# Editing a minibinder against a pentapeptide repeat protein

The surface this binder covered, on a pentapeptide repeat-containing protein from Nitrospirota, was built from neighboring loops. It offered a hydrophobic patch of phenylalanine, isoleucine and leucine side chains, bordered by polar and charged residues.

Target sequence: MANDEHLSLLRQGISAWNAWREANPTVSPDLRQASLAGFNLHDANLTGANLQEADLTGVQASRVHLFSANLHKARLQDANLQDADLIGANLQLANLQHANLQGALLLLANLEGANLQAADLRRADLREANFARANLDGALMQDADLRGAIALGEPSSVESRS

Starting binder, 79 residues: MKLDLPEIQSIMVKQIYSLIVHKGVDDVEELRKQLIEFAEKNYPEYKDEFKKEFDKFIEMLREYEPDPRFKFIRNLFKQ

Predicted complex (target, then binder):
């Protein structure tokens, strides 16, 4: 479960949160199952944070830093993640329906089983991202960089799509 | 224990994060050395895969070196 002190700091606002992160660079935030729906997380330093099963529905999180963050099963429907750093993030089984991921950095992101229905991935850097069993129905992917993306397409047959 | 490519990549990125943040590694060659030592100890049959994926990942990260948004990554390439 979330660390009460970390959650309290985040609820005080991003300026206080980022100042705390700078003062405590080796602490990994524990925000598991946190209720953060609709929060303003613009520019928040959530690098390495554990956000497993967090409710981030509708968060305003443009330019958020989520490098190597754990977002396994996180709820991110309708989230604004424009220009977010999600390099190497664990997004397995996350719900990203209708999320704005325009320009997001998703290098090596693990999107296995993620729901990206109607997500906006235009101009995202998706190199080496894992799409195994991801739902991309209706996703916008114009100008996305997909070099080396894994299992892009139907999750049930990796050899049958040529 | 069998690892597929996404699992190797996930383990690698998580270990890179830990080496930078918790061990204070700030040099890419030292990071490479310590990642390879980690792979030899914990995943010896995948050592060469970890080397390959590390080198590939670092080259992609170099593309962000001039971007001010990525302060965390940028310190690795100061030389």
């Amino acid at each position: 479960m979330a660390n009460d002190e970390h959650l309290s700091l985040l609820r005080q606002g991003i300026s206080a949160w980022n100042a705390w992160r700078e003062a405590n660079p080796t602490v990994s935030p524990d925000l598991r199952q946190a209720s953060l729906a609709g929060f303003n997380l613009h520019d928040a330093n959530l690098t390495g944070a554990n956000l497993q099963e967090a409710d981030l529905t509708g968060v305003q999180a443009s330019r958020v830093h989520l490098f190597s963050a754990n977002l396994h099963k996180a709820r991110l429907q309708d989230a604004n993640l424009q220009d977010a750093d999600l390099i190497g993030a664990n997004l397995q089984l996350a719900n990203l329906q209708h999320a704005n991921l325009q320009g997001a950095l998703l290098l090596l992101a693990n999107l296995e089983g993620a729901n990206l229905q109607a997500a906006d991935l235009r101009r995202a850097d998706l190199r080496e991202a894992n799409f195994a069993r991801a739902n991309l129905d209706g996703a916008l992917m114009q100008d996305a960089d997909l070099r080396g993306a894994i299992a892009l397409g139907e999750p049930s047959s990796v050899e049958s799509r040529s | 224990m069998k690892l597929d490519l996404p699992e190797i990549q996930s383990i690698m990125v998580k270990q890179i994060y830990s080496l930078i943040v918790h061990k204070g590694v700030d040099d890419v060659e030292e990071l490479r050395k310590q990642l390879i030592e980690f792979a030899e100890k914990n995943y010896p049959e995948y050592k060469d895969e970890f080397k390959k994926e590390f080198d590939k990942f670092i080259e992609m990260l170099r593309e962000y070196e001039p971007d001010p948004r990525f302060k965390f990554i940028r310190n690795l390439f100061k030389q």

The binder lay across this surface mainly with helices 1 and 3, joined by helix 4 and the loop before it. All structures and binding effects described here were computed, not measured. Each step edited the incumbent, meaning the best design so far, and was compared with it.

Step 1. The variant with P6Y and V21S, both in helix 1, was predicted to bind about as well as the incumbent. Tyrosine rested against target N130 and I150 just as proline had. Valine had packed against target T26, whereas serine only grazed target P25 and T26. Both positions seemed tolerant, although opposing effects could have canceled. Neither edit was kept.

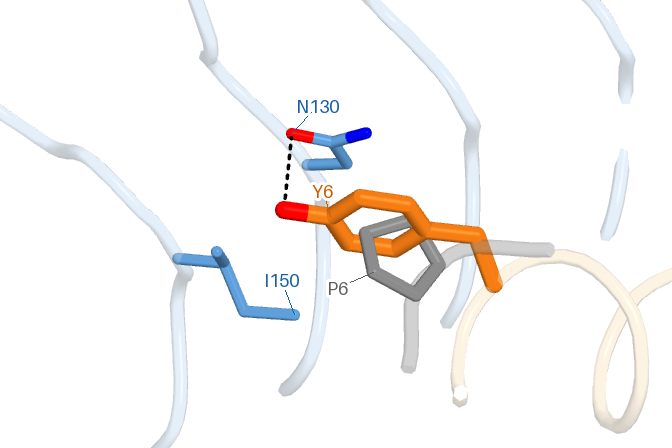
P6Y beside target N130 and I150, with the old side chain in gray, the new one in orange and target residues in blue. The close-ups each come from a single predicted structure, whose polar contacts are dashed; a bond that most other predictions lack is treated as absent in the text.

Step 2. The binder bearing K56Y and F57V in helix 3 was expected to stick far worse than the incumbent. K56 had formed a salt bridge with target E128, and F57 had covered target F67, I87 and L108. The variant could not be placed reliably and was dropped. Losing a large ring from the hydrophobic patch was a plausible cause, but the two edits were not separated.

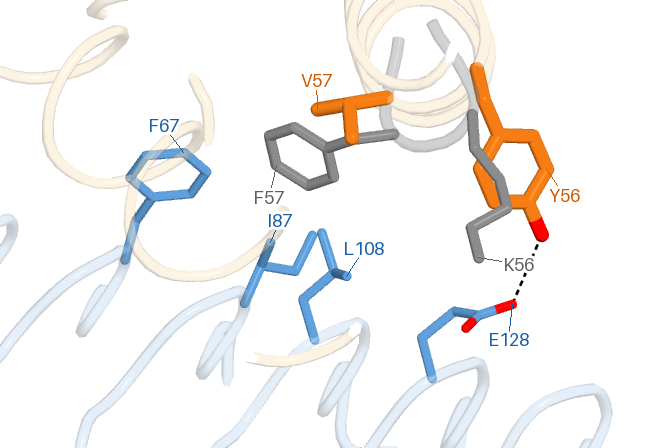
K56Y and F57V with target F67, I87, L108 and E128.

Step 3. Y17K in helix 1 was modelled as an affinity-reducing change. Tyrosine had lain across target T47, G48, F67 and S68, and lysine reached all of these except T47. Binder L5 also lost touch with target I150. A flexible, charged chain probably covered this spot less well than a flat ring, and tyrosine stayed.

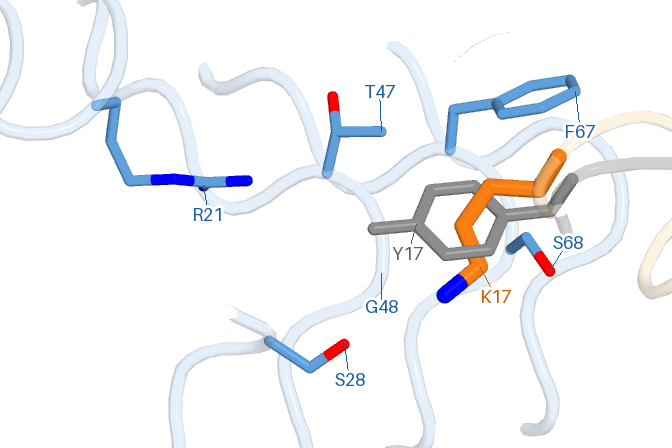
Y17K among target R21, S28, T47, G48, F67 and S68.

Step 4. The calculations indicated that L61Q in helix 3 strongly disfavored complex formation. Leucine had packed against target I87, and with glutamine no dependable binding arrangement emerged. An amide needs hydrogen-bond partners, which a hydrophobic neighborhood probably could not supply. The edit was discarded.

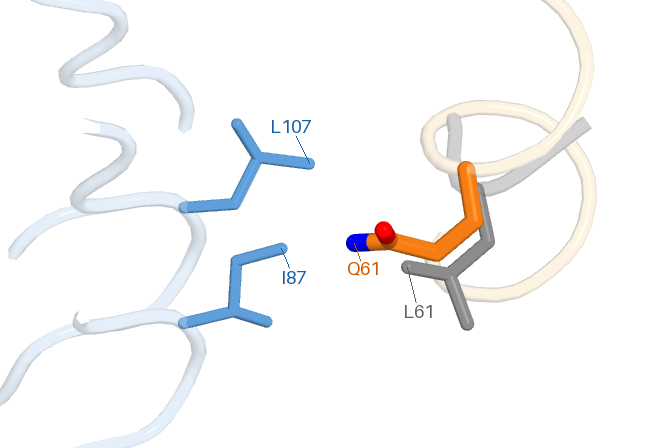
L61Q, laid onto the earlier design's pose, near target I87 and L107.

Step 5. The predicted outcome of V13A and K14T in helix 1 was a large loss of binding. Valine had sat against target G88, while alanine merely brushed target F67, S68 and G88. Binder position 14 hardly reached target S68 before or after. Valine may have filled the space that glycine leaves open, though K14T could have shared the blame. The incumbent stood.

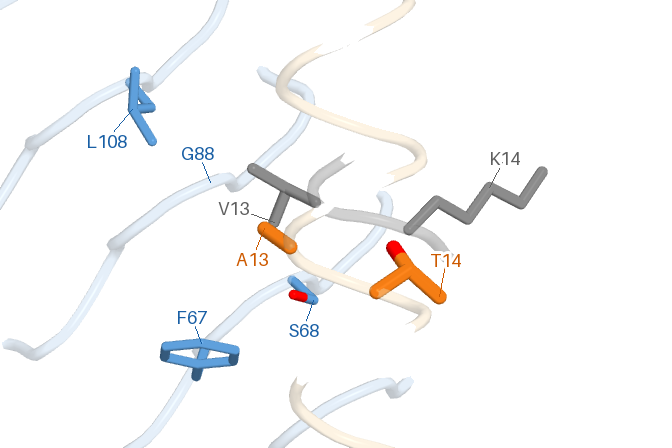
V13A and K14T with target F67, S68, G88 and L108.

Step 6. The E63V variant, edited in helix 3, was expected to bind less avidly than the incumbent. Glutamate had formed a salt bridge with target R127, which the uncharged valine scarcely reached. Losing that charge pair was the simplest explanation, and glutamate was retained.

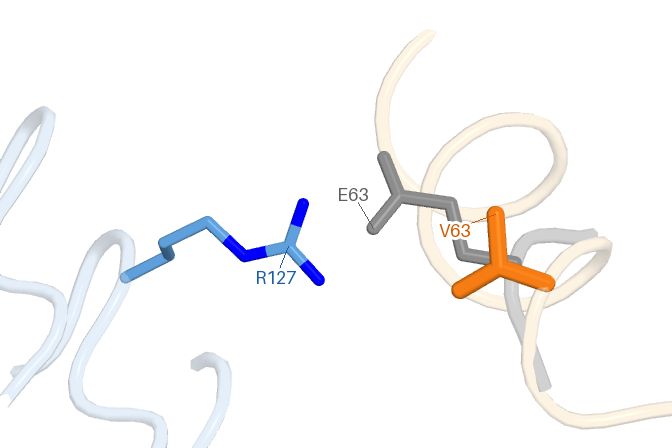
E63V next to target R127.

Step 7. The binder bearing H22Y in helix 1 and K56E in helix 3 was predicted to stick about as well as the incumbent. Histidine's hydrogen bonds to target S28 and the backbone of target T26 gave way to tyrosine packing against T26. Lysine's salt bridge with target E128 became a close meeting of negative charges. Either those polar contacts mattered little or one edit offset the other. Neither was carried forward.

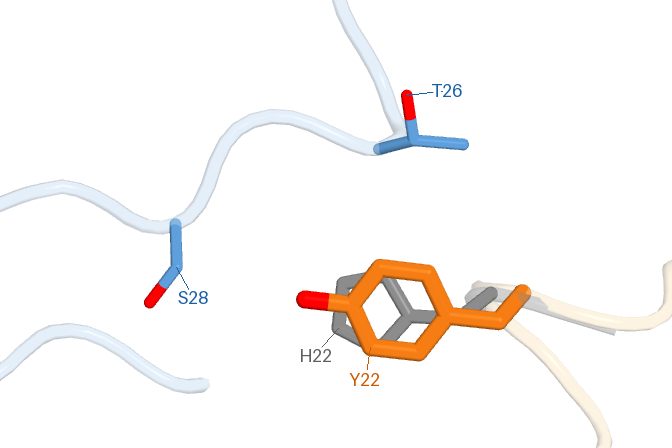
H22Y beside target T26 and S28.

Step 8. Y17W was computed to be roughly affinity-neutral. Tryptophan covered target T47, G48, F67 and S68, as tyrosine had. This suggested that the site suited a broad aromatic face, with no clear reward for extra bulk. The incumbent was unchanged.

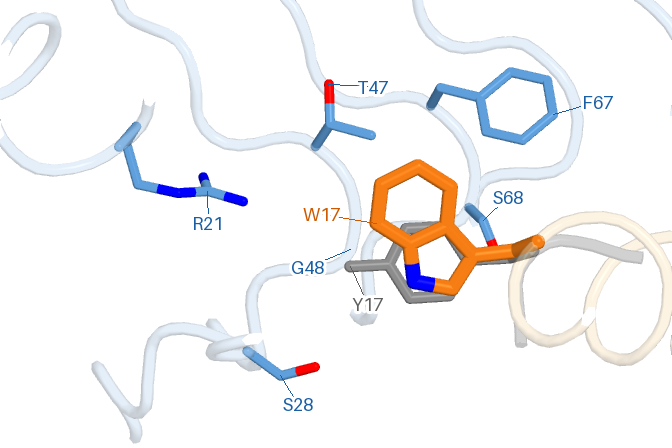
Y17W among target R21, S28, T47, G48, F67 and S68.

Step 9. The calculations indicated that P6K with F57D strongly disfavored complex formation. Proline had touched target N130 and I150, and phenylalanine target F67, I87 and L108, but the variant's placement was too uncertain to read new contacts. A carboxylate would be costly to bury in that hydrophobic patch. As in step 2, suspicion fell on binder position 57 without isolating it, and both edits were dropped.

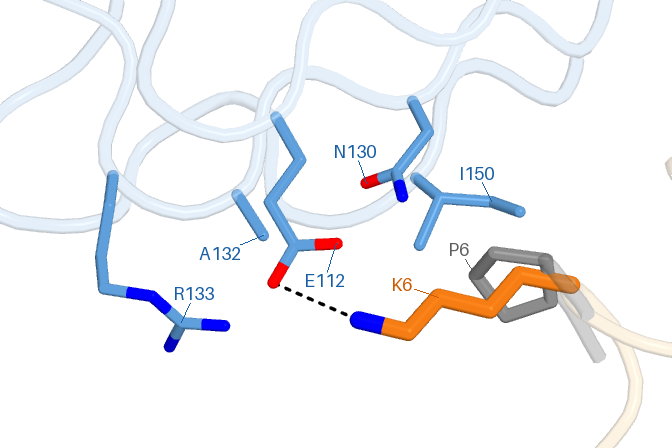
P6K with target E112, N130, A132, R133 and I150.

Step 10. The modelled outcome of Y17V was a loss of binding. Valine still met target F67 and S68 but fell short of target T47 and G48. Elsewhere, binder V21 and H22 lost contacts with target T26, and binder F57 with target F67. Taken with lysine and tryptophan, this pointed to a need for an aromatic ring's breadth, beyond simple hydrophobicity. Tyrosine remained.

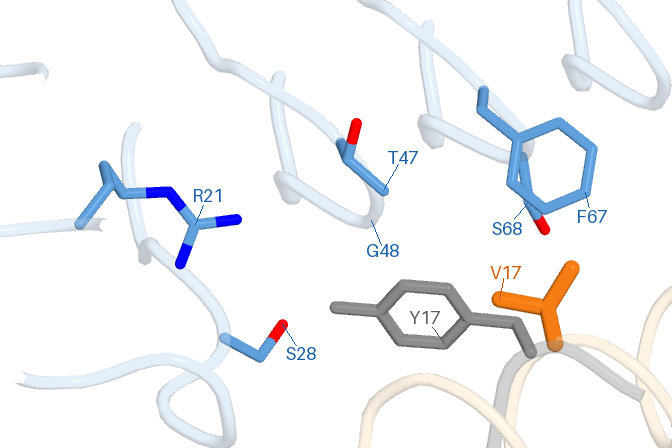
Y17V among target R21, S28, T47, G48, F67 and S68.

Step 11. The variant with K56Q and E63F was predicted to bind far less avidly than the incumbent. The salt bridges to target E128 and R127 disappeared: glutamine found no lasting partner, and phenylalanine only skimmed R127. New hydrogen bonds from binder Y17 and R69 did not make up the difference. The result fitted a role for binder E63, though each edit's share was unknown. Neither was kept.

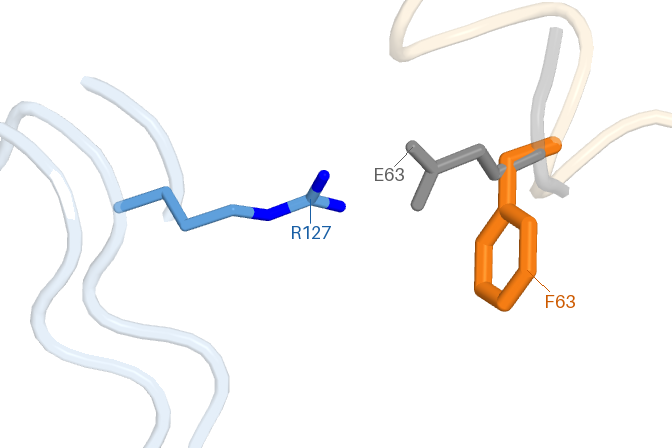
E63F next to target R127.

Step 12. The binder bearing L61E was expected to stick far worse than the incumbent. Leucine's packing against target I87 gave way to glancing contact with target I87 and L107. Since neutral glutamine had also fared badly, the trouble probably lay in polarity generally, not just charge. Leucine stayed.

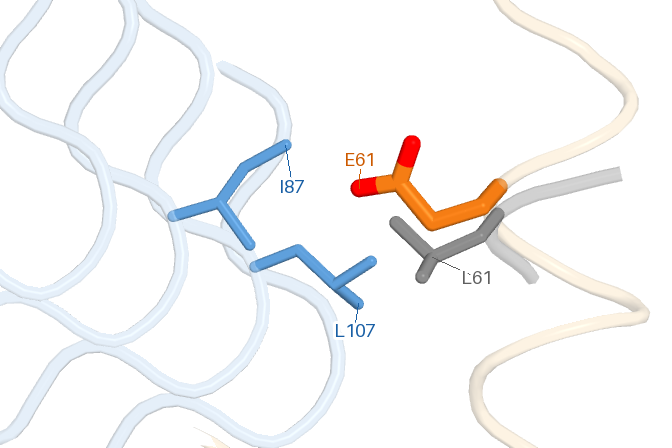
L61E near target I87 and L107.

Step 13. M12R in helix 1 was modelled as a strongly affinity-reducing change. Methionine and arginine both only grazed target L108, so the direct contacts did not explain it. Binder L5, V21 and H22 all lost target contacts, hinting that arginine disturbed how the whole helix sat. The edit was discarded.

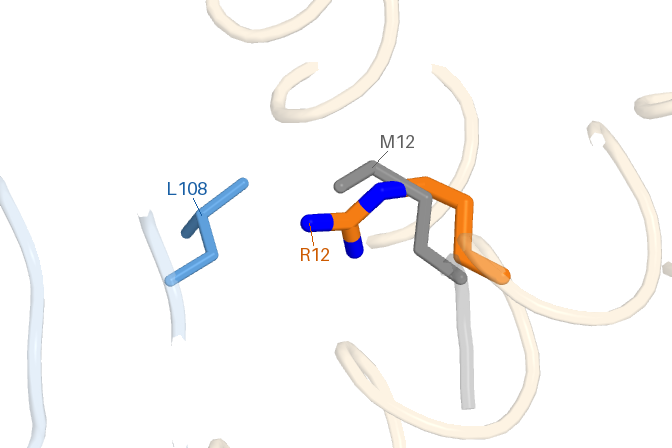
M12R beside target L108.

Step 14. The calculations indicated that F70L, in the loop before helix 4, favored complex formation. Phenylalanine had only brushed target D85 and L105, whereas leucine packed against both and against target I87. Binder Y17 gained a hydrogen bond to the backbone of target T47, and binder R69 gained bonds to target H65 and the backbone of target D83, although binder V21 left target T26. The smaller side chain may have let the loop settle closer. This variant became the incumbent.

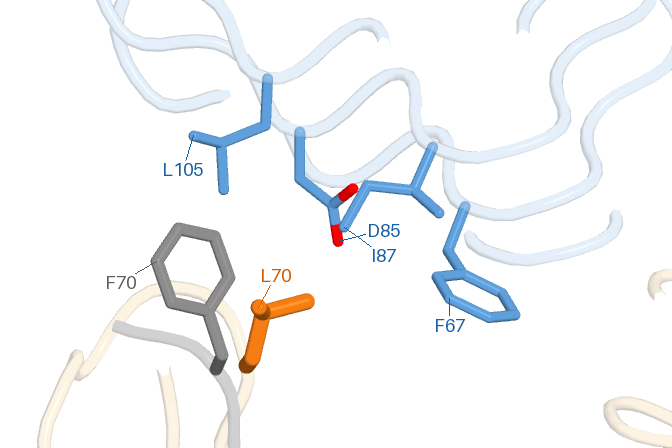
F70L with target F67, D85, I87 and L105.

Step 15. The predicted outcome of adding Q9N and S10L in helix 1 was a gain in binding. Asparagine kept glutamine's contact with target L108. Serine had lacked a consistent partner, while leucine reached target N90 and N110, a reminder that polar residues also offer packing surface. That added coverage was a plausible source of the gain, but neither edit was tried alone. Both joined F70L in the incumbent.

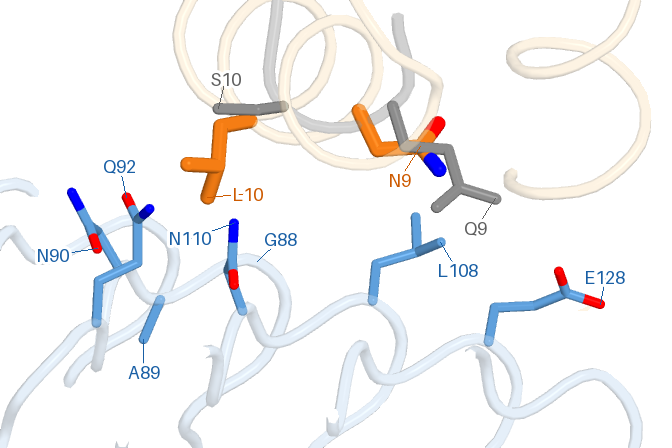
Q9N and S10L with target residues including N90, L108, N110 and E128.

Step 16. The P66K variant, edited in the loop after helix 3, was predicted to bind more avidly than the incumbent. Neither proline nor lysine held a contact with the target, so any explanation was indirect. Binder L70 picked up target F67 and D85, while binder Y17 and Y64 each lost some contact. Removing proline may have freed the loop, or the positive charge may have suited the target's acidic residues. The edit was kept.

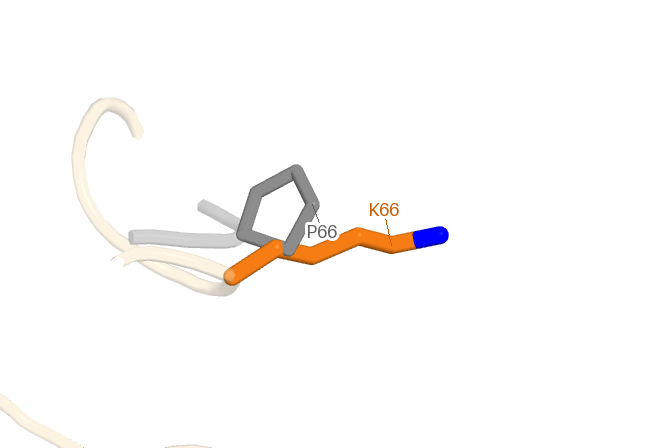
P66K, with no target residue close enough to be drawn.

The best design overall carried Q9N, S10L, P66K and F70L. It was predicted to bind far better than the starting binder, and its interface was modelled with confidence.

Final sequence: MKLDLPEINLIMVKQIYSLIVHKGVDDVEELRKQLIEFAEKNYPEYKDEFKKEFDKFIEMLREYEKDPRLKFIRNLFKQ

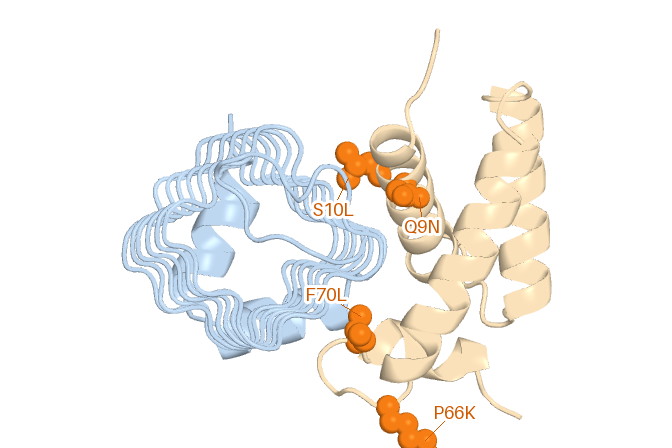
The whole final complex, with the target in pale blue, the binder in pale orange and side chains that differ from the start as orange spheres.

For this target, the predictions favored hydrophobic cover over its F67, I87, L105, L107 and L108. Binder V13, F57, M60, Y64, L70 and F72 supplied much of it, with leucine preferred to phenylalanine at position 70. They also favored an aromatic ring at binder position 17, an acid at 63 facing target R127, asparagine and leucine together at 9 and 10, and lysine over proline at 66. Binder positions 6, 21, 22 and 56 looked more forgiving, though only paired edits tested them.

The predictions argued against polar side chains at binder position 61, arginine at 12, lysine or valine at 17, and giving up the salt bridge at 63. Less directly, they warned against shrinking binder V13 or F57, or placing a charge at 57. The favored binder kept well-fitted nonpolar side chains over the hydrophobic patch and left its charges at the rim.